# Mutating an antibody against a Gimesia TRASH domain

The target is a TRASH domain-containing protein from Gimesia.

Target sequence: MPNAVQAPSIPAGMEGIAQLSATDQVAALRQRTCPVTQEPLGSMGKPIRVTVGGQSIFVCCEGCVAAVKRNPDKYLRGASTRQHSIIR

Starting antibody Fv, with heavy (HC) and light (LC) chains each numbered sequentially: VH: EVQLVQSGAEVKKPGESLKISCQAFGYEFEFYAIEWIRQMPGQGLEWIGLIYVYSSKTNYNENFKGQATLSADKSSSTAYLQWSSLKASDTAMYFCARNNTPRPSAGNEHYWGQGTMVTVSS VL: DVVMTQTPLSLPVTPGEPASISCTSGQSLLLFNGTNRLHWYLQKPGQSPKLLIYKASNRASGVPDRFSGSGSGTDFTLKISRVEAEDVGVYFCSQSLSDTTTFGQGTKLEIK

The predicted pose of the binder on its target:
């Protein structure tokens, strides 16, 4: 990683993305929305990375962490080109 | 039916502590946040904070940090608001509330408890 | 902390006439997906608040169509096309832009 943080332009209502590392900011901005609520990432503070079985997704708030952990196949399939349900 | 049932009215003296409860019915308690709001007599609504029941993480209104403490007991489906060192100005109706999505204020329904009146007088 | 300002604070209305309540925020509530994180509540006398309008313009379940919300960014309006006696109470706007909620001061609607 370079020593200087490359700060991407963060839309209004996604300000919490600024609290992520530079790499995670890029990933969160590409994802844009929480798969549980469809609300913007960073709209409830720092987005939360949830990792299940080597697959990761960002959610907008602590309430959504539980939903992803309860049903990871439902939410991780929509967030990655590596479709969890397809790769068995 | 989703329902939030709060503990009964309390009369307190300045300096005493408060613990009021909000018991949840009709849904999976741990997968939704519980918010707390108060309303002084004849006044507007003040957001106190919220607790994510699953993780026990909290977020507080800065004006009430150090006074308010939120907790939840998953086994009894009950959320609690504790308030330390009450003042007369803490006289208010205290409400618990829940959104119909895991994220607060994102859904089309917002369920409120009936309120708990707390009177602080000498 | 996002400041929410309501006008008027007191609103006497003749039954059958329209009513309008303004809410302004200290910063934009508009998200990139076109939604506004602005909500309206009604608290009838002796009752808990109830959600009336969510995301600026969407009626909550069971809310009559005489209630409508409009606006975007920093300026929002709640309208009642024809006020009925059951509409008395205090109306609050709120914002949910971030991880805290703030309410406007409230508008007390009364029948004159």
């Amino acid at each position: 990683m370079p020593n200087a943080v490359q700060a991407p332009s963060i839309p209004a209502g996604m300000e919490g993305i600024a609290q992520l590392s530079a790499t995670d900011q890029v990933a969160a901005l590409r994802q844009r929305t929480c798969p549980v609520t469809q609300e913007p990432l960073g709209s409830m503070g720092k987005p939360i990375r949830v990792t299940v079985g080597g697959q990761s997704i960002f959610v907008c708030c602590e309430g959504c962490v539980a939903a992803v952990k309860r049903n990871p196949d439902k939410y991780l399939r929509g967030a990655s080109t590596r479709q969890h349900s397809i790769i068995r | 039916e989703v329902q939030l049932v709060q503990s009964g009215a309390e009369v307190k003296k300045p300096g005493e502590s408060l613990k009021i409860s909000c018991q949840a019915f009709g849904y999976e308690f741990e997968f939704y946040a519980i918010e707390w709001i108060r309303q002084m007599p004849g006044q507007g609504l003040e957001w106190i904070g919220l607790i994510y029941v699953y993780s026990s993480k909290t977020n507080y209104n800065e004006n009430f940090k150090g006074q308010a403490t939120l907790s939840a007991d998953k086994s009894s489906s009950t959320a609690y608001l504790q308030w330390s060192s009450l003042k007369a100005s803490d006289t208010a109706m205290y409400f618990c509330a829940r959104n119909n999505t895991p994220r607060p204020s994102a859904g089309n329904e917002h369920y409120w408890g009936q309120g708990t009146m707390v009177t602080v007088s000498s | 902390d996002v400041v929410m300002t309501q006008t008027p604070l007191s609103l006497p209305v003749t039954p059958g006439e329209p009513a309008s309540i303004s809410c302004t925020s200290g910063q934009s509530l508009l998200l990139f997906n076109g939604t506004n994180r602005l909500h309206w509540y009604l608290q009838k006398p002796g009752q808990s608040p109830k959600l009336l309008i969510y995301k600026a313009s969407n009626r909550a379940s069971g809310v009559p169509d005489r209630f409508s919300g409009s606006g975007s960014g920093t300026d929002f309006t709640l309208k009642i096309s024809r006020v009925e006696a059951e509409d008395v109470g205090v109306y609050f706007c709120s914002q949910s832009l971030s991880d805290t909620t703030t309410f406007g001061q409230g508008t007390k609607l009364e029948i004159k």

All structures and outcomes here are computed predictions, not experimental measurements.

## 1. HC A106K, LC L31S and LC N33F

How do these mutations compare with the starting design?

Prediction: The candidate scores far below it. Originally, HC Ala106 touches target Glu39, LC Leu31 rests on target Gly13 and Pro40, and LC Asn33 grazes target Gln38 and Pro40. No reliable binding pose emerges afterward, so the cause is unclear.

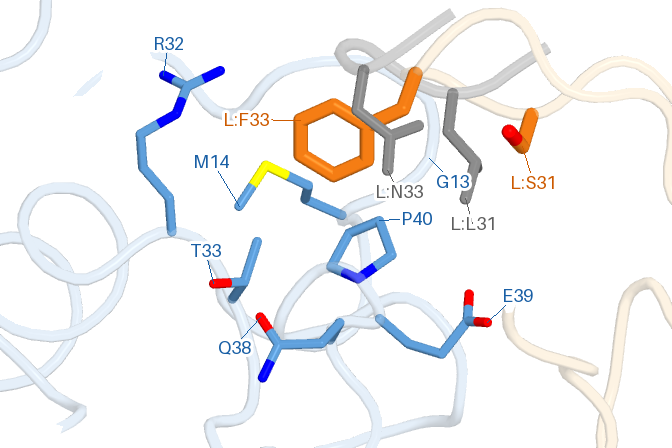
LC N33F and L31S near target Gly13, Gln38 and Pro40, with old side chains gray, new ones orange and target residues blue. Dashes in these pictures mark polar contacts in a single prediction; some don't hold up in repeat predictions, and the text doesn't count them.

## 2. HC E28Y, HC F31E and LC D99Q

What if an acid and an aromatic trade places in CDR-H1 while CDR-L3 loses a charge?

Prediction: This scores above the start and becomes the current lead. The salt bridge to target Arg70 passes from HC Glu28 to Glu31, which also touches target Ala66 and Ala67, while HC Tyr28 lies against the arginine. LC Gln99 keeps its predecessor's contact with target Met44, adding a hydrogen bond to that backbone and contact with Gly45. Any of these could contribute.

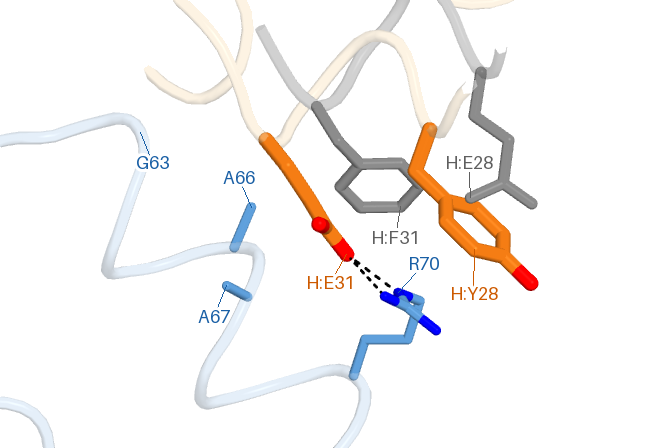
HC F31E and E28Y beside target Ala66, Ala67 and Arg70.

## 3. HC Y28W, HC Y52R and HC P104G

What follows from changing all three heavy-chain loops?

Prediction: The result falls far below the current lead. HC Tyr28 had contacted target Arg70, HC Tyr52 target Cys61 and Glu62, and HC Pro104 target Thr37 and Gln38. Glycine may loosen CDR-H3, but without a dependable pose, that remains a guess.

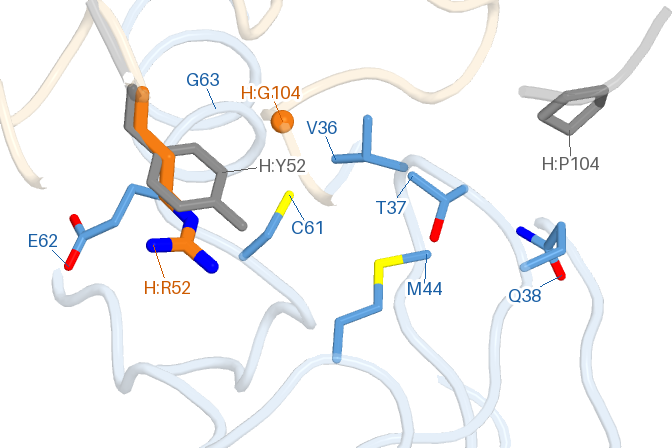
HC Y52R and P104G, overlaid on the earlier design's pose, near target Thr37, Gln38, Cys61 and Glu62.

## 4. HC K57A, HC P102F and LC R37Y

What does replacing two positive charges and a proline do?

Prediction: It scores about level with the current lead, which stays. LC Arg37 had a salt bridge to target Glu39 and a hydrogen bond to Ser43; tyrosine hydrogen-bonds to Glu39 instead. HC Ala57 still touches target Glu62, and HC residue 102 moves from target Glu39 to Met44. The pose shifts, and HC Arg103 pairs with Glu39, perhaps compensating.

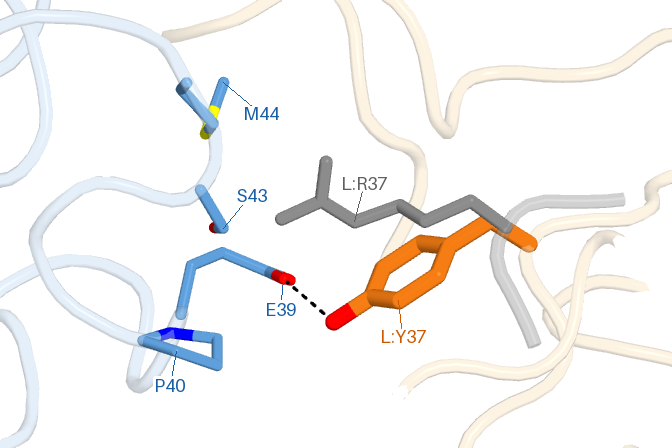
LC R37Y with target Glu39, Pro40, Ser43 and Met44.

## 5. HC Y54E, HC P104R and LC L31Y

How do two new charges and a larger CDR-L1 residue fare?

Prediction: Far below the current lead is where they score, with no trustworthy pose. HC Tyr54 had covered target Val65 and Ala66, a nonpolar patch that plausibly disfavors glutamate. Yet HC Pro104, on target Thr37 and Gln38, and LC Leu31, on target Pro40, are replaced too.

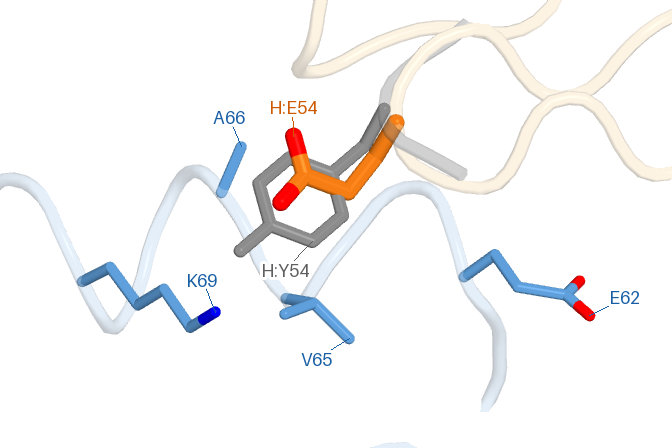
HC Y54E near target Val65, Ala66 and Lys69.

## 6. HC E30D, HC Y32N and HC T101L

What happens when two CDR-H1 side chains shrink and CDR-H3 gains a leucine?

Prediction: The candidate scores above the current lead and replaces it. HC Glu30 only brushed the target helix, whereas Asp30 sits against Ala66 and forms a salt bridge with Arg70. HC Asn32, like the tyrosine, skims target Gly63, and HC Leu101 trades contact with target Thr37 for a faint one with Met44. HC Tyr54 also gains a hydrogen bond to target Lys69.

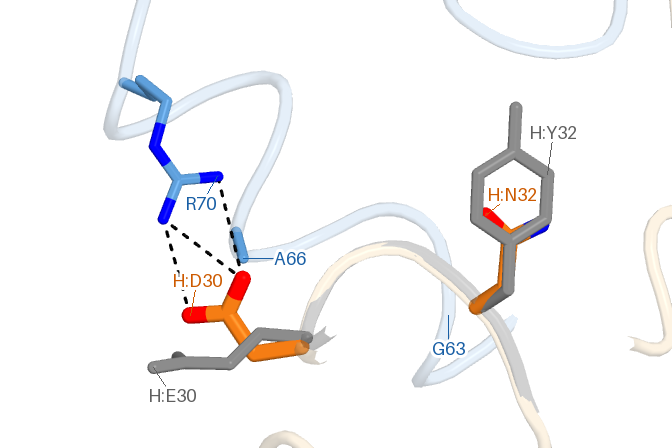
HC E30D and Y32N with target Gly63, Ala66 and Arg70.

## 7. HC Y28F, HC L101V and LC N33Y

Where do a lost hydroxyl, a shorter branched residue and an added ring leave us?

Prediction: The trio scores below the current lead. HC Phe28 still meets target Arg70. Replacing marginal contacts, HC Val101 reaches target Glu39 and Met44, and LC Tyr33 reaches target Arg32, Thr33 and Pro40. HC Pro104 loses target Val36, but the contacts do not clearly explain the decline.

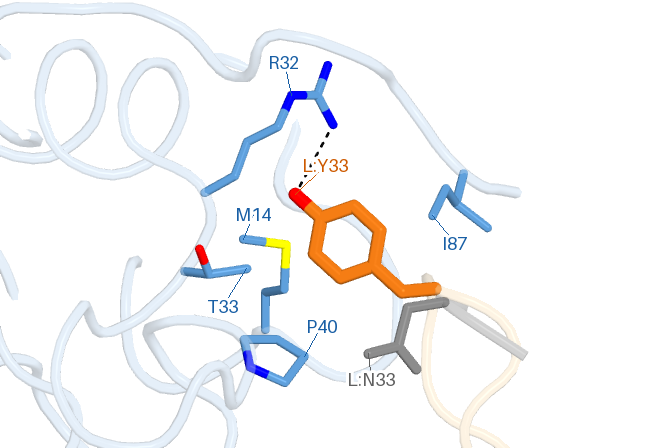
LC N33Y beside target Arg32, Thr33 and Pro40.

## 8. HC D30L, HC Y54T and LC K55A

How does the antibody respond to these three uncharged replacements?

Prediction: It scores far below the current lead and lacks a convincing pose. The mutations remove the groups behind two salt bridges, HC Asp30 to target Arg70 and LC Lys55 to target Glu39, along with the HC Tyr54 ring that reached target Val65, Ala66 and Lys69. Their separate costs are unknown.

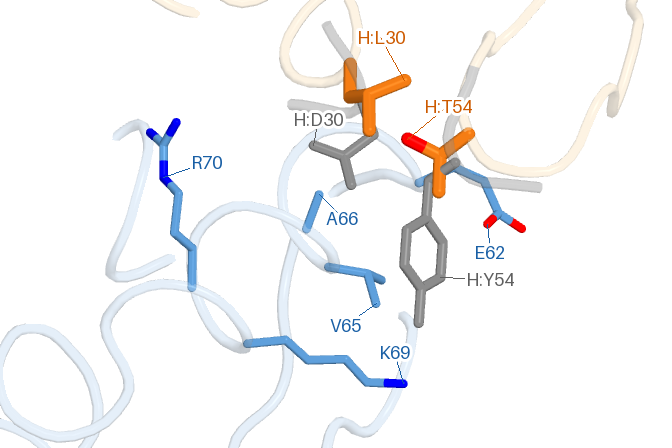
HC Y54T and D30L near target Ala66, Lys69 and Arg70.

## 9. HC Y52R and HC S55G

What about an arginine and a glycine facing target Glu62?

Prediction: This pair lands below the current lead. HC Arg52 and Lys57 both form salt bridges with Glu62. However, HC Tyr52 had also covered target Cys61 and Gly63, and HC Gly55 loses serine's hydrogen bond to Glu62. Charge pairing apparently does not repay those losses.

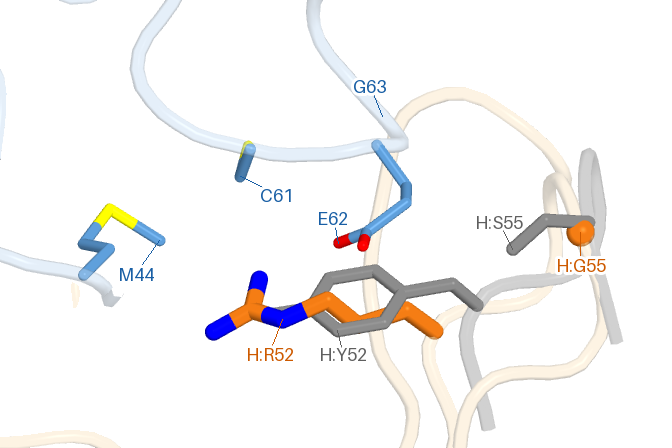
HC Y52R and S55G with target Cys61, Glu62 and Gly63.

## 10. HC P102L and LC Q99Y

What comes of larger residues in both CDR3 loops?

Prediction: They score far below the current lead. LC Tyr99 exchanges glutamine's hydrogen bond to the target Met44 backbone for one to Gln19. HC Leu102, like proline, makes only glancing contacts. HC Asp30 and Glu31 lose target Ala66, and HC Tyr52 loses target Gly63, suggesting a poorer fit against the helix.

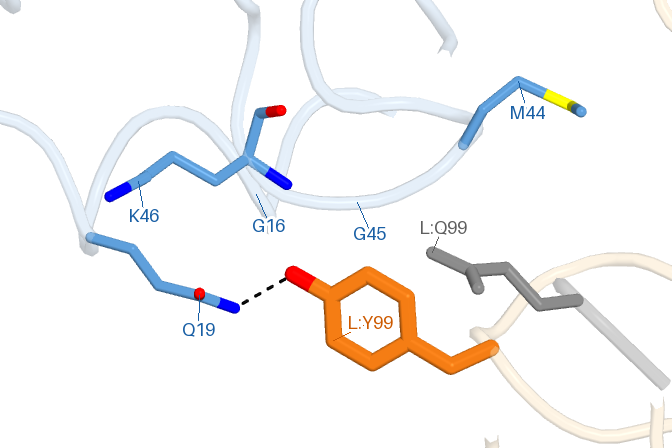
LC Q99Y near target Gln19, Met44 and Gly45.

## 11. HC S55N and LC F32S

How do an amide in CDR-H2 and a serine in CDR-L1 compare?

Prediction: Scoring above the current lead, this candidate takes over. LC Phe32 lay against target Met14, Arg32 and Pro40; Ser32 instead hydrogen-bonds to the target Ala12 backbone, perhaps because its small size allows a closer approach. HC Asn55 touches target Glu62 without serine's hydrogen bond, while HC Lys57 gains a salt bridge there. Neither mutation is tested alone.

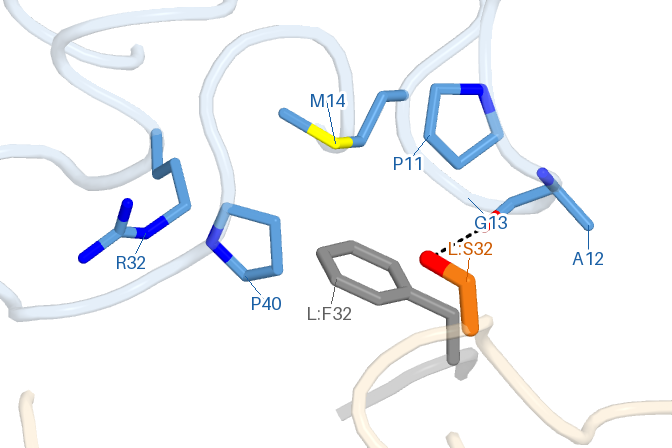
LC F32S with target Ala12, Met14, Arg32 and Pro40.

## 12. HC Y28F, HC Y54K and HC P102F

What if two tyrosines and a proline are replaced together?

Prediction: The combination scores far below the current lead, without a credible pose. HC Tyr28 had met target Arg70, and HC Pro102 barely reached target Thr37 and Glu39. Lysine at HC 54 would put a positive charge where tyrosine hydrogen-bonded to target Lys69, one possible liability.

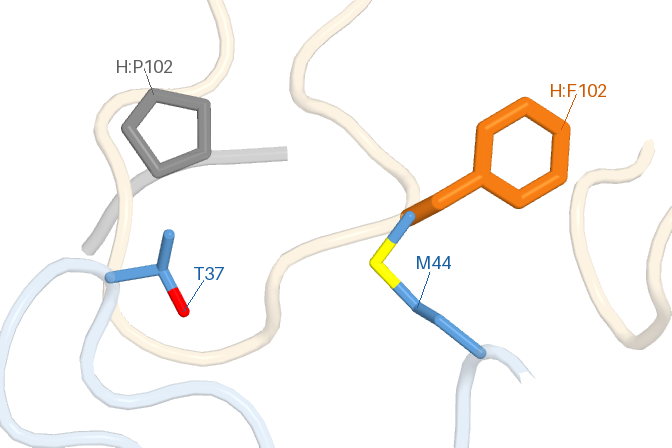
HC P102F, overlaid on the earlier design's pose, near target Thr37 and Met44.

## 13. HC R103F

What does exchanging a charge for a ring in CDR-H3 do?

Prediction: This mutation scores above the current lead and is carried forward. HC Arg103 touched target Thr37, whereas phenylalanine only grazes target Glu39. Elsewhere, HC Asn32 gains a backbone-to-backbone hydrogen bond with target Gly63, so the benefit may come indirectly, through better seating of CDR-H1.

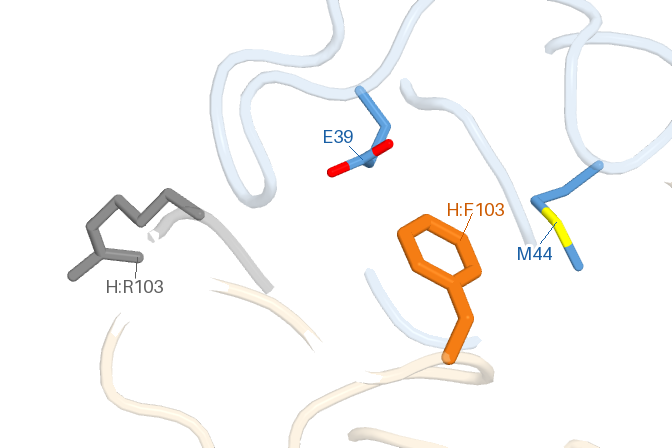
HC R103F near target Glu39 and Met44, with the old binder overlaid on the new pose.

## 14. HC D30E

How much does one methylene matter?

Prediction: Glutamate scores far below the current lead. The charge is unchanged, yet the salt bridge to target Arg70 disappears, contact with Ala66 fades, and HC Asn32 loses its bond to target Gly63. Aspartate's shorter reach seems to fit this spot, consistent with candidate 6.

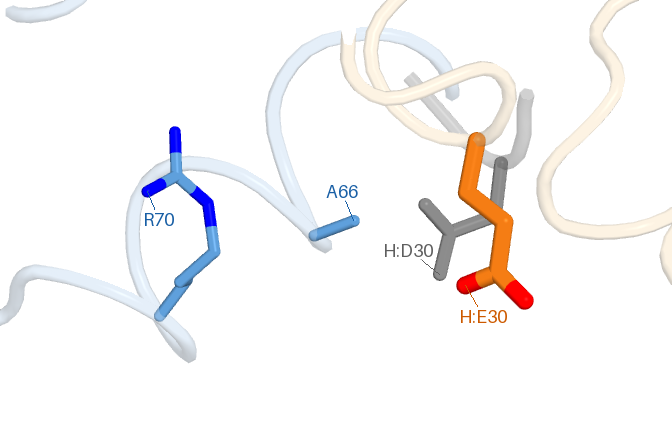
HC D30E beside target Ala66 and Arg70.

## 15. HC Y28L

How does leucine compare with tyrosine beside target Arg70?

Prediction: Leucine scores below the current lead. It still touches Arg70, but the bond between HC Asn32 and target Gly63 is lost. Tyrosine may support CDR-H1 better; an aromatic ring alone may not suffice, since candidates with phenylalanine or tryptophan also fell, albeit alongside other mutations.

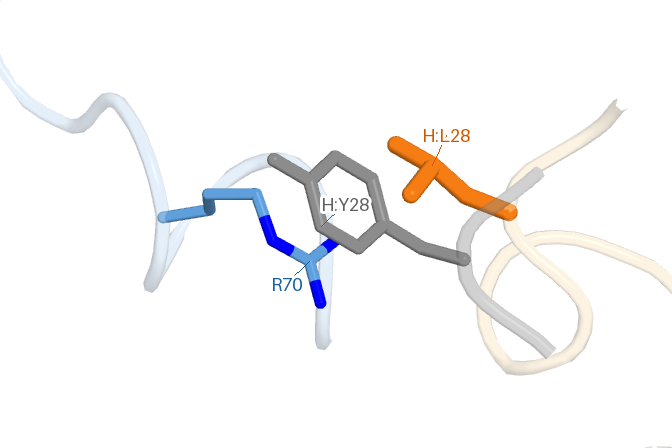
HC Y28L beside target Arg70.

## What does this target want?

The best design is candidate 13, which scores far above the start and has a confidently predicted interface. It carries HC E28Y, E30D, F31E, Y32N, S55N, T101L and R103F, plus LC F32S and D99Q.

Final sequence: VH: EVQLVQSGAEVKKPGESLKISCQAFGYYFDENAIEWIRQMPGQGLEWIGLIYVYNSKTNYNENFKGQATLSADKSSSTAYLQWSSLKASDTAMYFCARNNLPFPSAGNEHYWGQGTMVTVSS VL: DVVMTQTPLSLPVTPGEPASISCTSGQSLLLSNGTNRLHWYLQKPGQSPKLLIYKASNRASGVPDRFSGSGSGTDFTLKISRVEAEDVGVYFCSQSLSQTTTFGQGTKLEIK

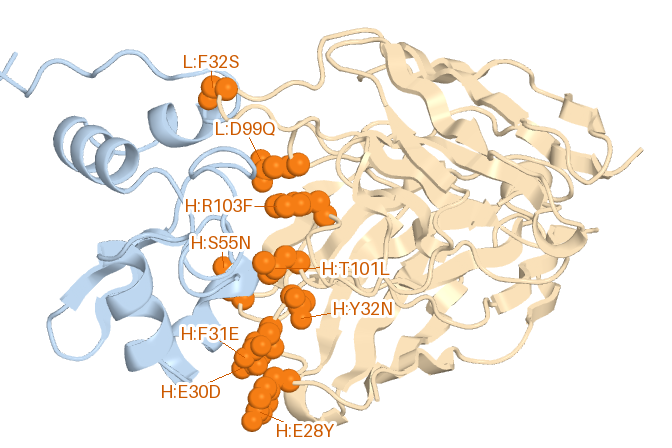
The final complex, with the target pale blue, the binder pale orange and side chains differing from the start as orange spheres.

At the target helix, the predictions favor surrounding Arg70 with HC Tyr28 and two acids, Asp30 and Glu31, while the HC Asn32 backbone bonds to Gly63. HC Tyr52 and Tyr54 cover the stretch from Cys61 to Ala66, and HC Lys57 pairs with Glu62.

On the target loops, the favored design meets Glu39 with positive LC Arg37 and Lys55, and Pro40 with nonpolar LC Leu31. It places small, polar LC Ser32 at the Ala12 backbone and neutral LC Gln99 against Met44 and Gly45.

Single mutations support phenylalanine over arginine at HC 103, and argue against lengthening HC Asp30 or putting leucine at HC 28. Replacing HC Tyr52, HC Tyr54, HC Pro104 or LC Leu31 also looks risky, though that evidence comes only from combined mutations.